Trial by trial: replacements in a three-helix face against a DUF3303 protein

The target is a DUF3303 domain-containing protein from Actinomycetota, and the chain shown may be one domain of it.
Target sequence: MAVFNGALPILPGKEQGGRDFAAACMGERRKGFEAQLARSGLTRETWALQETPMGSFMLVWFEAPDIEKAFTDLATTGDEFTAWFRDQVKDVTGVDLGAPPESPPPDVLVDWTS
Starting binder sequence: SDELRRRAQRAYEILKNNDAKDLTEEQRQEVMQTLKDLQREPRSNPNNFEVQMAFEAKKRVMEQAYGPEVVEEYLQ

The predicted pose of the binder on its target:
Amino acid sequence: MAVFNGALPILPGKEQGGRDFAAACMGERRKGFEAQLARSGLTRETWALQETPMGSFMLVWFEAPDIEKAFTDLATTGDEFTAWFRDQVKDVTGVDLGAPPESPPPDVLVDWTS
Amino acid sequence: SDELRRRAQRAYEILKNNDAKDLTEEQRQEVMQTLKDLQREPRSNPNNFEVQMAFEAKKRVMEQAYGPEVVEEYLQ
């Protein structure tokens, strides 16, 4: 199992949009969300919204067998949920999950489990 | 610097409280000049990490409002 841990800058004023996106994934969109997570073999995922005086961030942590494949699945899955998911990420952060990544993934320094 | 950090914070407040396409000319110039000066700051400066991470979101908002070519030319 590998871990992704990263921060996605939230577009100014889109903080509530980020909260609504998360709530939808755990509410009315939960079946689609769980199906997408299962497609990539995710076993745990958390999102945290961190506000600062300079801007807000969505802090994302997840566990999967292959982080690069997990992002490839998000980029290339053609179903209605994943298209909606990509649109929500773009609306909240401006990041296009369907495009090649602009930077390398965060370098995980500590990954401890009891 | 403290002054650039303060300008970055003000640019965030401008963009948080307004649609970027509806900014006054003065607000637009302040936001764009702040982005230009942030772009010149060394990315390796650890005191600027929060400022540099938030730079991307501000740039994206301005690109959505005015087009990436216009923003790129301004930030040259």
């Amino acid at each position: 199992m590998a871990v992704f841990n990263g921060a996605l800058p939230i577009l100014p004023g889109k903080e509530q949009g980020g909260r609504d996106f998360a709530a939808a994934c755990m509410g009315e969109r939960r079946k689609g969300f769980e199906a997408q997570l299962a497609r990539s073999g995710l076993t745990r995922e958390t999102w945290a919204l961190q506000e600062t005086p300079m801007g807000s961030f969505m802090l994302v942590w997840f566990e999967a067998p292959d982080i690069e494949k997990a992002f490839t699945d998000l980029a290339t899955t053609g179903d209605e949920f994943t298209a909606w998911f990509r649109d929500q990420v773009k609306d909240v952060t401006g990041v296009d999950l369907g495009a090649p990544p602009e930077s390398p993934p965060p370098d995980v320094l500590v990954d401890w489990t009891s | 610097s403290d002054e650039l950090r303060r300008r970055a914070q003000r640019a965030y407040e401008i963009l948080k409280n307004n649609d970027a396409k509806d900014l006054t000319e003065e607000q637009r110039q302040e936001v764009m000049q702040t982005l230009k000066d942030l772009q010149r700051e060394p990315r390796s400066n650890p005191n600027n990490f929060e400022v540099q991470m938030a730079f991307e979101a501000k740039k994206r908002v301005m690109e959505q409002a005015y087009g990436p070519e216009v923003v790129e030319e301004y930030l040259q």
The structures and the binding outcomes below all come from computation; nothing here has been measured.

Trial 1. The starting design is the first working design. Does the replacement of tyrosine 12 to lysine, on the binder's helix 1, cost us anything in predicted binding to the target?

Result: Yes, binding is predicted to be lost, so the starting design stays. The binder's Tyr12 lies against the target's Pro12, Met54 and Gly55 and hydrogen-bonds to the target's Glu15. With Lys12 the model gives no trustworthy pose, so new contacts can't be read. A likely reason is that lysine has no aromatic ring to cover those target residues.

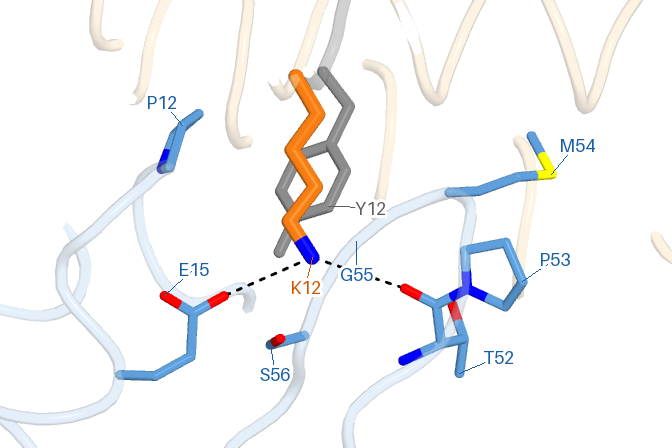
Tyrosine 12 to lysine, with the old side chain in gray, the new one in orange and target residues, including Pro12, Glu15, Met54 and Gly55, in blue. Throughout, dashed lines are the polar contacts of just the one model drawn; the text follows the consensus of the predictions, so the two can differ.

Trial 2. Judge the variant with tyrosine 12 to isoleucine on helix 1 and alanine 54 to methionine on helix 3: does predicted binding to the target drop?

Result: Yes, it is predicted to drop, and the working design is unchanged. Before the replacements, the binder's Tyr12 covers the target's Pro12, Met54 and Gly55 and bonds to Glu15, while the binder's small Ala54 also rests on the target's Met54. The variant has no reliable pose. Isoleucine can't make a side-chain hydrogen bond, and methionine is much bulkier than alanine; either may contribute, but the trial can't separate them.

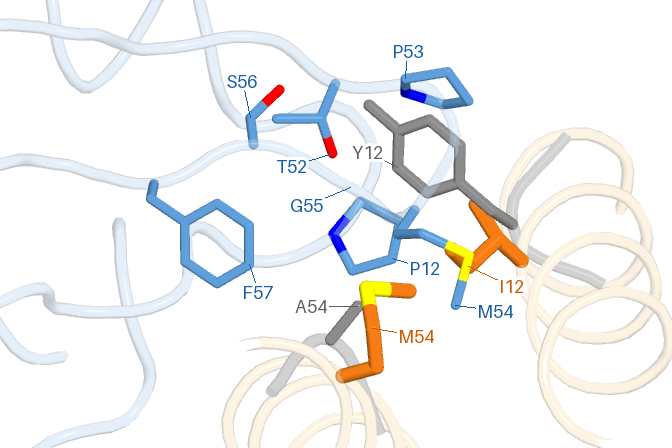
Tyrosine 12 to isoleucine and alanine 54 to methionine, shown near the target's Pro12, Pro53, Met54 and Gly55.

Trial 3. How is predicted binding affected by four replacements on helix 3: glutamate 56 to glutamine, alanine 57 to valine, lysine 58 to proline and arginine 60 to isoleucine?

Result: It isn't, really; the variant is predicted to bind about as well, and it is not carried forward. Position 56 has no steady target contact either way. Val57 keeps Ala57's contacts with the target's Pro9 and Leu11 and adds Pro12. Pro58 loses the hydrogen bond that Lys58 makes to the backbone of the target's Met54. Arg60 gives up its bond to the backbone of Thr93 and its salt bridge with Glu102, leaving Ile60 only light contact with Leu11 and Gly94. The binder also shifts: Phe49, Gln52 and Met53 gain contacts, while Arg5, Gln9 and Tyr12 lose some. Gains and losses may roughly cancel.

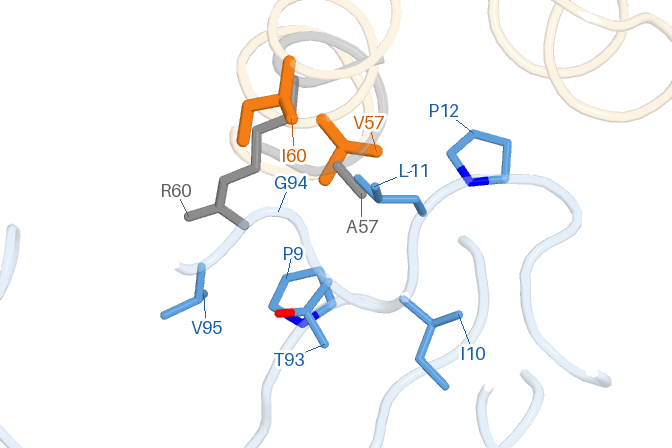
Alanine 57 to valine and arginine 60 to isoleucine, shown with target residues including Pro9, Leu11, Pro12 and Gly94.

Trial 4. Do tyrosine 12 to leucine and lysine 16 to glutamine on helix 1, with glutamate 50 to aspartate and arginine 60 to valine on helix 3, cost us anything in predicted binding?

Result: Yes, a loss is predicted, and the working design stands. In it, Tyr12 both packs and hydrogen-bonds, Lys16 makes only slight contact around the target's Pro12 and Gly13, Glu50 bonds to the target's Thr52 and touches Met54, and Arg60 pairs with the target's Glu102. No dependable pose shows what replaces these contacts. Valine and leucine can't supply the polar bonds of Arg60 and Tyr12, which may matter, though four changes came together.

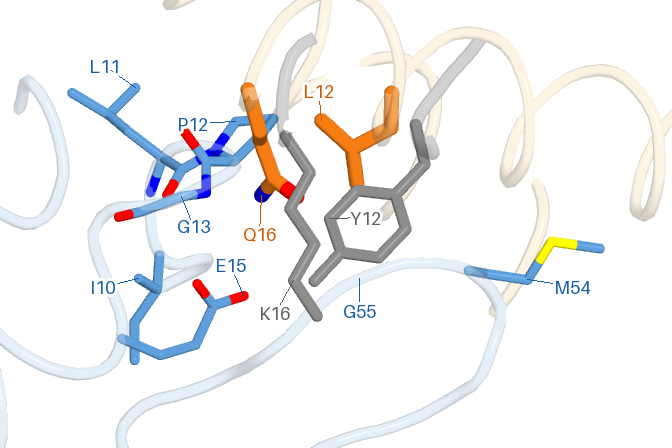
Tyrosine 12 to leucine and lysine 16 to glutamine, with the variant laid onto the earlier design's pose beside the target's Pro12, Gly13, Glu15 and Met54.

Trial 5. Judge the variant with leucine 15 to isoleucine and lysine 16 to alanine, neighbors on helix 1: does predicted binding drop?

Result: Yes, it is predicted to drop, so nothing is carried forward. The binder's Leu15 sits against the target's Pro12, and Lys16 lightly meets Pro12, Gly13, Glu15 and Glu51. The variant's pose is too uncertain to read. Alanine removes lysine's positive charge near two target glutamates, a possible cause, but the change at position 15 could equally be responsible.

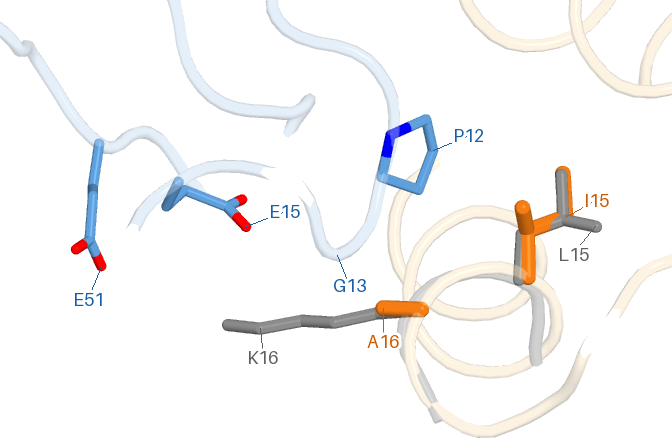
Leucine 15 to isoleucine and lysine 16 to alanine, shown near the target's Pro12, Gly13, Glu15 and Glu51.

Trial 6. How is predicted binding affected by arginine 5 to lysine and leucine 15 to glycine on helix 1, together with glutamate 50 to aspartate and arginine 60 to tyrosine on helix 3?

Result: Negatively; the variant is predicted to bind worse, and the working design remains. Arg5 and Glu50 both contact the target's Met54, Leu15 covers Pro12, and Arg60 reaches Thr93, Gly94 and Glu102. The new arrangement can't be modelled with confidence. Glycine has no side chain to cover Pro12, which probably hurts, but the four effects can't be told apart.

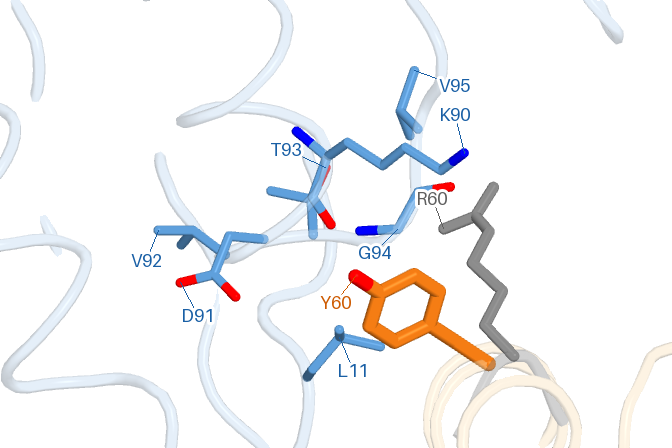
Arginine 60 to tyrosine, with the variant laid onto the earlier design's pose near the target's Leu11, Thr93 and Gly94.

Trial 7. Does leucine 15 to tyrosine, on helix 1, cost us anything in predicted binding to the target?

Result: Yes, binding is predicted to be lost, and the working design keeps Leu15. This replacement stands alone, so the loss belongs to it. The binder's Leu15 rests on the target's Pro12; Tyr15 has no confidently modelled contacts. The larger side chain may not fit where leucine does.

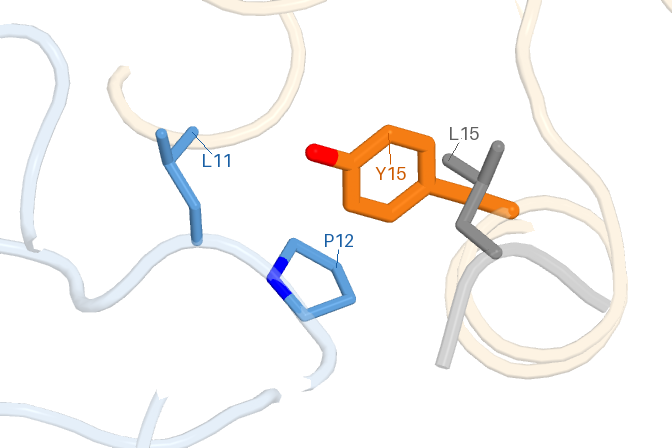
Leucine 15 to tyrosine, shown beside the target's Leu11 and Pro12.

Trial 8. Judge the lysine 58 to tyrosine variant, on helix 3: does predicted binding to the target drop?

Result: No, it climbs, and by a large predicted margin; this variant becomes the working design. The binder's Lys58 hydrogen-bonds to the backbone of the target's Met54. Tyr58 keeps that bond and adds contact with the target's Pro12, while Phe49 now meets the target's Phe57. Ala54 and Ala57 each lose a contact, with Met54 and Leu11 respectively. Tyrosine probably helps by pairing an aromatic surface with a polar group.

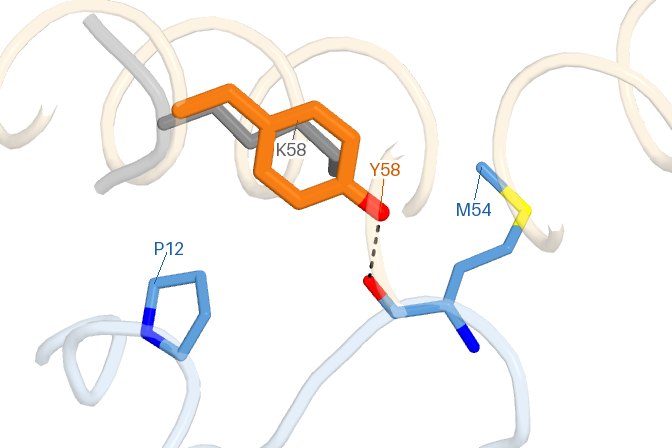
Lysine 58 to tyrosine, shown beside the target's Pro12 and Met54.

Trial 9. How is predicted binding affected by leucine 15 to isoleucine on helix 1 and valine 51 to alanine on helix 3?

Result: Negatively, and strongly so in the prediction; the working design with Tyr58 stays. Its Leu15 touches the target's Pro12, while Val51 has no steady target contact at this stage. The variant yields no pose firm enough to interpret. The contacts therefore don't explain the size of the loss, nor do they show which replacement causes it.

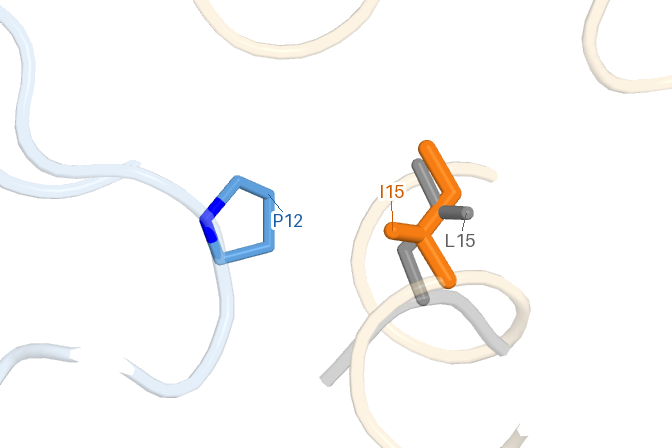
Leucine 15 to isoleucine, shown beside the target's Pro12.

Trial 10. Does alanine 8 to tyrosine, on helix 1, cost us anything in predicted binding?

Result: Yes, a large loss is predicted, and the replacement is dropped. The binder's Ala8 lies close against the target's Met54. The contacts of Tyr8 can't be modelled reliably. As the only change, it carries the whole loss, and the likely reason is size: tyrosine is far bulkier than alanine.

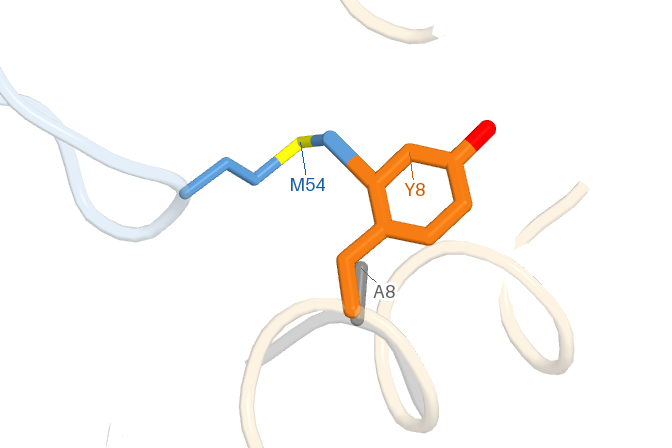
Alanine 8 to tyrosine, shown beside the target's Met54.

Trial 11. Judge the variant with glutamate 56 to lysine and arginine 60 to tyrosine, both on helix 3: does predicted binding drop?

Result: No, it is predicted to improve, and the pair joins the working design. Glu56 only grazes the target's Pro9, whereas Lys56 forms a salt bridge with the target's Glu102. Arg60 gives up its own salt bridge with Glu102 and its bond to the backbone of Thr93, but Tyr60 keeps the contacts with Leu11 and Gly94. Swapping a negative charge for a positive one near Glu102 plausibly helps, though the two replacements aren't tested separately.

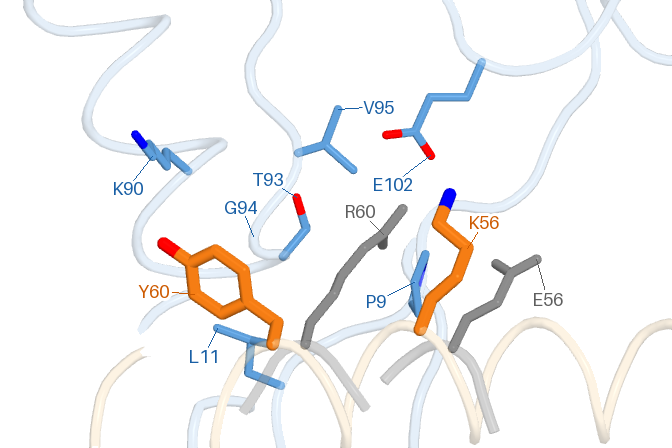
Glutamate 56 to lysine and arginine 60 to tyrosine, shown with target residues including Pro9, Leu11, Gly94 and Glu102.

Trial 12. How is predicted binding affected by tyrosine 12 to lysine, now tried in the updated working design?

Result: Negatively, with a large predicted loss, so Tyr12 stays for now. This time the pose is readable. Tyr12 covers the target's Pro12, Pro53, Met54 and Gly55 and bonds to Glu15. Lys12 keeps only Gly55 and gains a hydrogen bond to the backbone of Thr52; the binder's Glu50 also gains a bond to Thr52. Those new polar contacts apparently don't repay the lost packing.

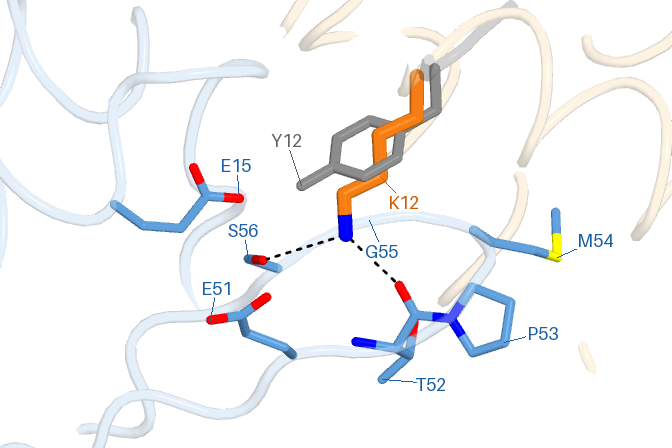
Tyrosine 12 to lysine, shown with target residues including Glu15, Thr52, Pro53, Met54 and Gly55.

Trial 13. Do alanine 8 to valine and glutamine 9 to arginine on helix 1, with tyrosine 58 to phenylalanine and tyrosine 60 to arginine on helix 3, cost us anything in predicted binding?

Result: Yes, a large loss is predicted, and the working design holds its place. Val8 still contacts the target's Met54, but Arg9 has only a slight hold on Pro53. Phe58 keeps Pro12 and loses the hydrogen bond to the backbone of Met54, as expected without tyrosine's hydroxyl. Arg60 retains Leu11 and Gly94 and regains the bond to the backbone of Thr93. Lys16 gains Gly13, but Tyr12 loses Pro53 and Met54. Which replacement matters most is unresolved.

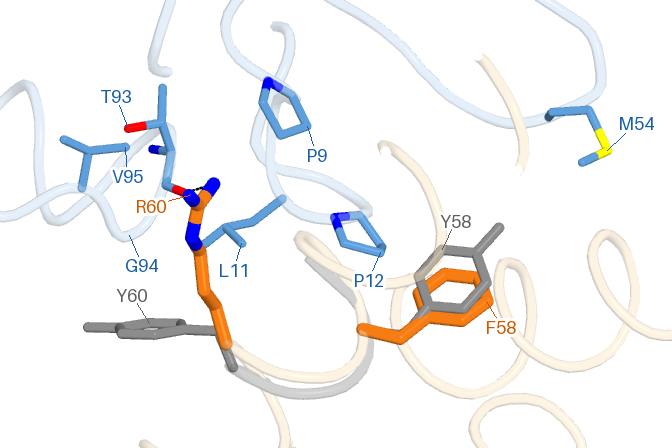
Tyrosine 58 to phenylalanine and tyrosine 60 to arginine, shown with target residues including Leu11, Pro12, Met54 and Gly94.

Trial 14. Judge the variant with arginine 5 to glutamate and tyrosine 12 to lysine on helix 1, leucine 38 to methionine on helix 2, and tyrosine 58 to glutamine on helix 3: does predicted binding drop?

Result: No, it is predicted to rise, and all four replacements enter the working design. Glu5 still meets the target's Met54. Lys12 touches Pro12 and hydrogen-bonds to the backbone of Pro53, giving up Tyr12's other contacts. Met38 loses a faint touch on Met54, and Gln58 has only weak contact with Pro12 and Met54. Elsewhere, the binder's Lys16 gains Gly13, Val51 gains Met54 and Met53 gains Ala7. These gains may help, but the contacts don't fully explain the improvement, and no single replacement can claim it.

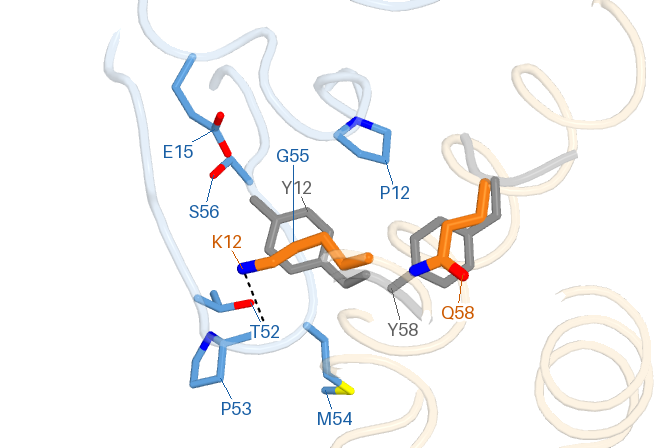
Tyrosine 12 to lysine and tyrosine 58 to glutamine, shown with target residues including Pro12, Pro53, Met54 and Gly55.

Trial 15. How is predicted binding affected by arginine 7 to lysine, on helix 1?

Result: It isn't, really; the prediction is about level, and Arg7 is kept. Neither side chain has a steady contact with the target, and both are positively charged, so little change is what one would expect.

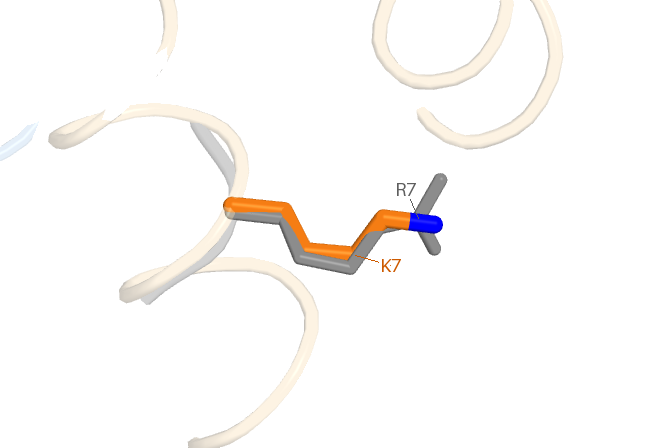
Arginine 7 to lysine, with no target residue close enough to be drawn.

Trial 16. Do glutamine 39 to asparagine on helix 2 and glutamate 69 to lysine on helix 4 cost us anything in predicted binding?

Result: No real cost; predicted binding holds, and the working design is left as it was. None of the old or new side chains steadily touches the target. Even the reversal of charge at position 69 makes little predicted difference, probably because it happens away from the interface.

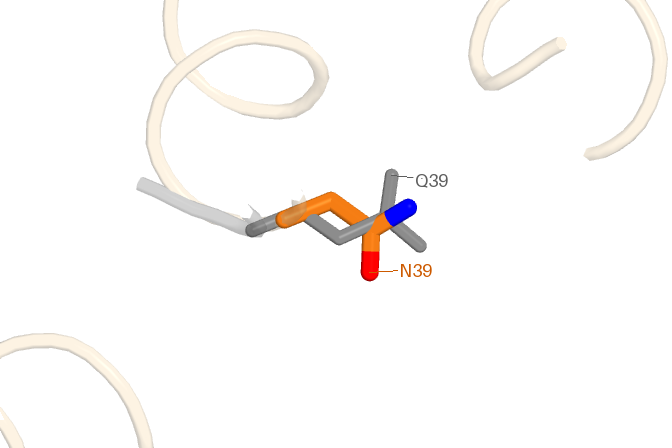
Glutamine 39 to asparagine, with no target residue close enough to be drawn.

Trial 17. Judge the variant with lysine 12 to methionine on helix 1 and glutamate 50 to aspartate, valine 51 to phenylalanine and valine 61 to isoleucine on helix 3: does predicted binding drop?

Result: Yes, it drops far in the prediction, and none of the four is kept. Met12 still contacts the target's Pro12 but loses Lys12's hydrogen bond to the backbone of Pro53, since its side chain is nonpolar. Asp50 and Phe51 both keep contact with Met54, and Ile61 touches Leu11 and Pro12 more firmly than Val61 does. Ala54, however, loses Met54. The lost bond may contribute, but the replacements aren't separated.

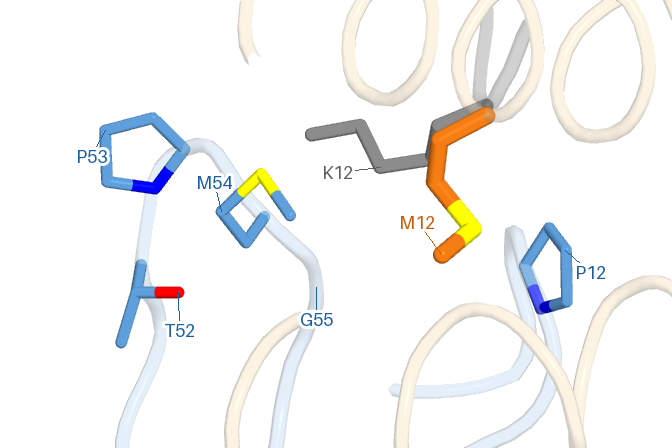
Lysine 12 to methionine, shown with target residues including Pro12, Thr52, Pro53 and Met54.

The best design overall is the one formed in trial 14, predicted to bind far better than the start. It differs from it at positions 5, 12, 38, 56, 58 and 60.
Final binder sequence: SDELERRAQRAKEILKNNDAKDLTEEQRQEVMQTLKDMQREPRSNPNNFEVQMAFKAQKYVMEQAYGPEVVEEYLQ

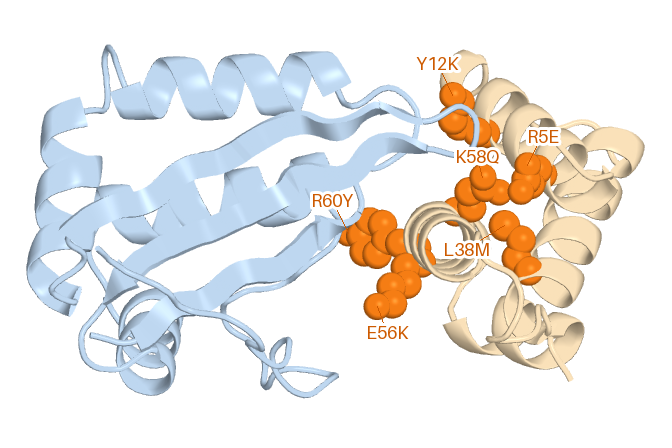
The whole final complex, with the target in pale blue, the binder in pale orange and the side chains that differ from the start as orange spheres.

What does this target want from a binder? The predictions favor helices 1 and 3 laid over a largely nonpolar surface made by the target's Pro9, Leu11, Pro12, Pro53, Met54 and Phe57. On helix 1, they favor a small residue at position 8: tyrosine alone costs a great deal, and valine appears in a variant that also loses heavily. They favor leucine at 15, where tyrosine alone is worse and isoleucine and glycine appear only in losing combinations.

Position 12 depends on its surroundings. Lysine alone loses twice against tyrosine, yet it belongs to the best design alongside Glu5, Met38 and Gln58. Isoleucine, leucine and methionine there all come with losses, though always in company, so a side chain that can both pack and hydrogen-bond looks the safer choice.

On helix 3, Met53 and Phe49 supply nonpolar contact, and Ala54 offers a small surface to the target's Met54. Position 58 gains greatly from tyrosine in the starting background, but glutamine serves in the final combination. Lysine 56 with tyrosine 60 is a favored pair; tyrosine 60 also appears in a losing group, so its value may depend on its partners. Shortening Glu50 to aspartate occurs only in losing variants, which is a caution rather than proof.

Avoid bulk at position 8, avoid trading Leu15 away, and don't assume a replacement that fails in one background will fail in another. Positions 7, 39 and 69, away from the contact surface, appear tolerant and offer little predicted gain.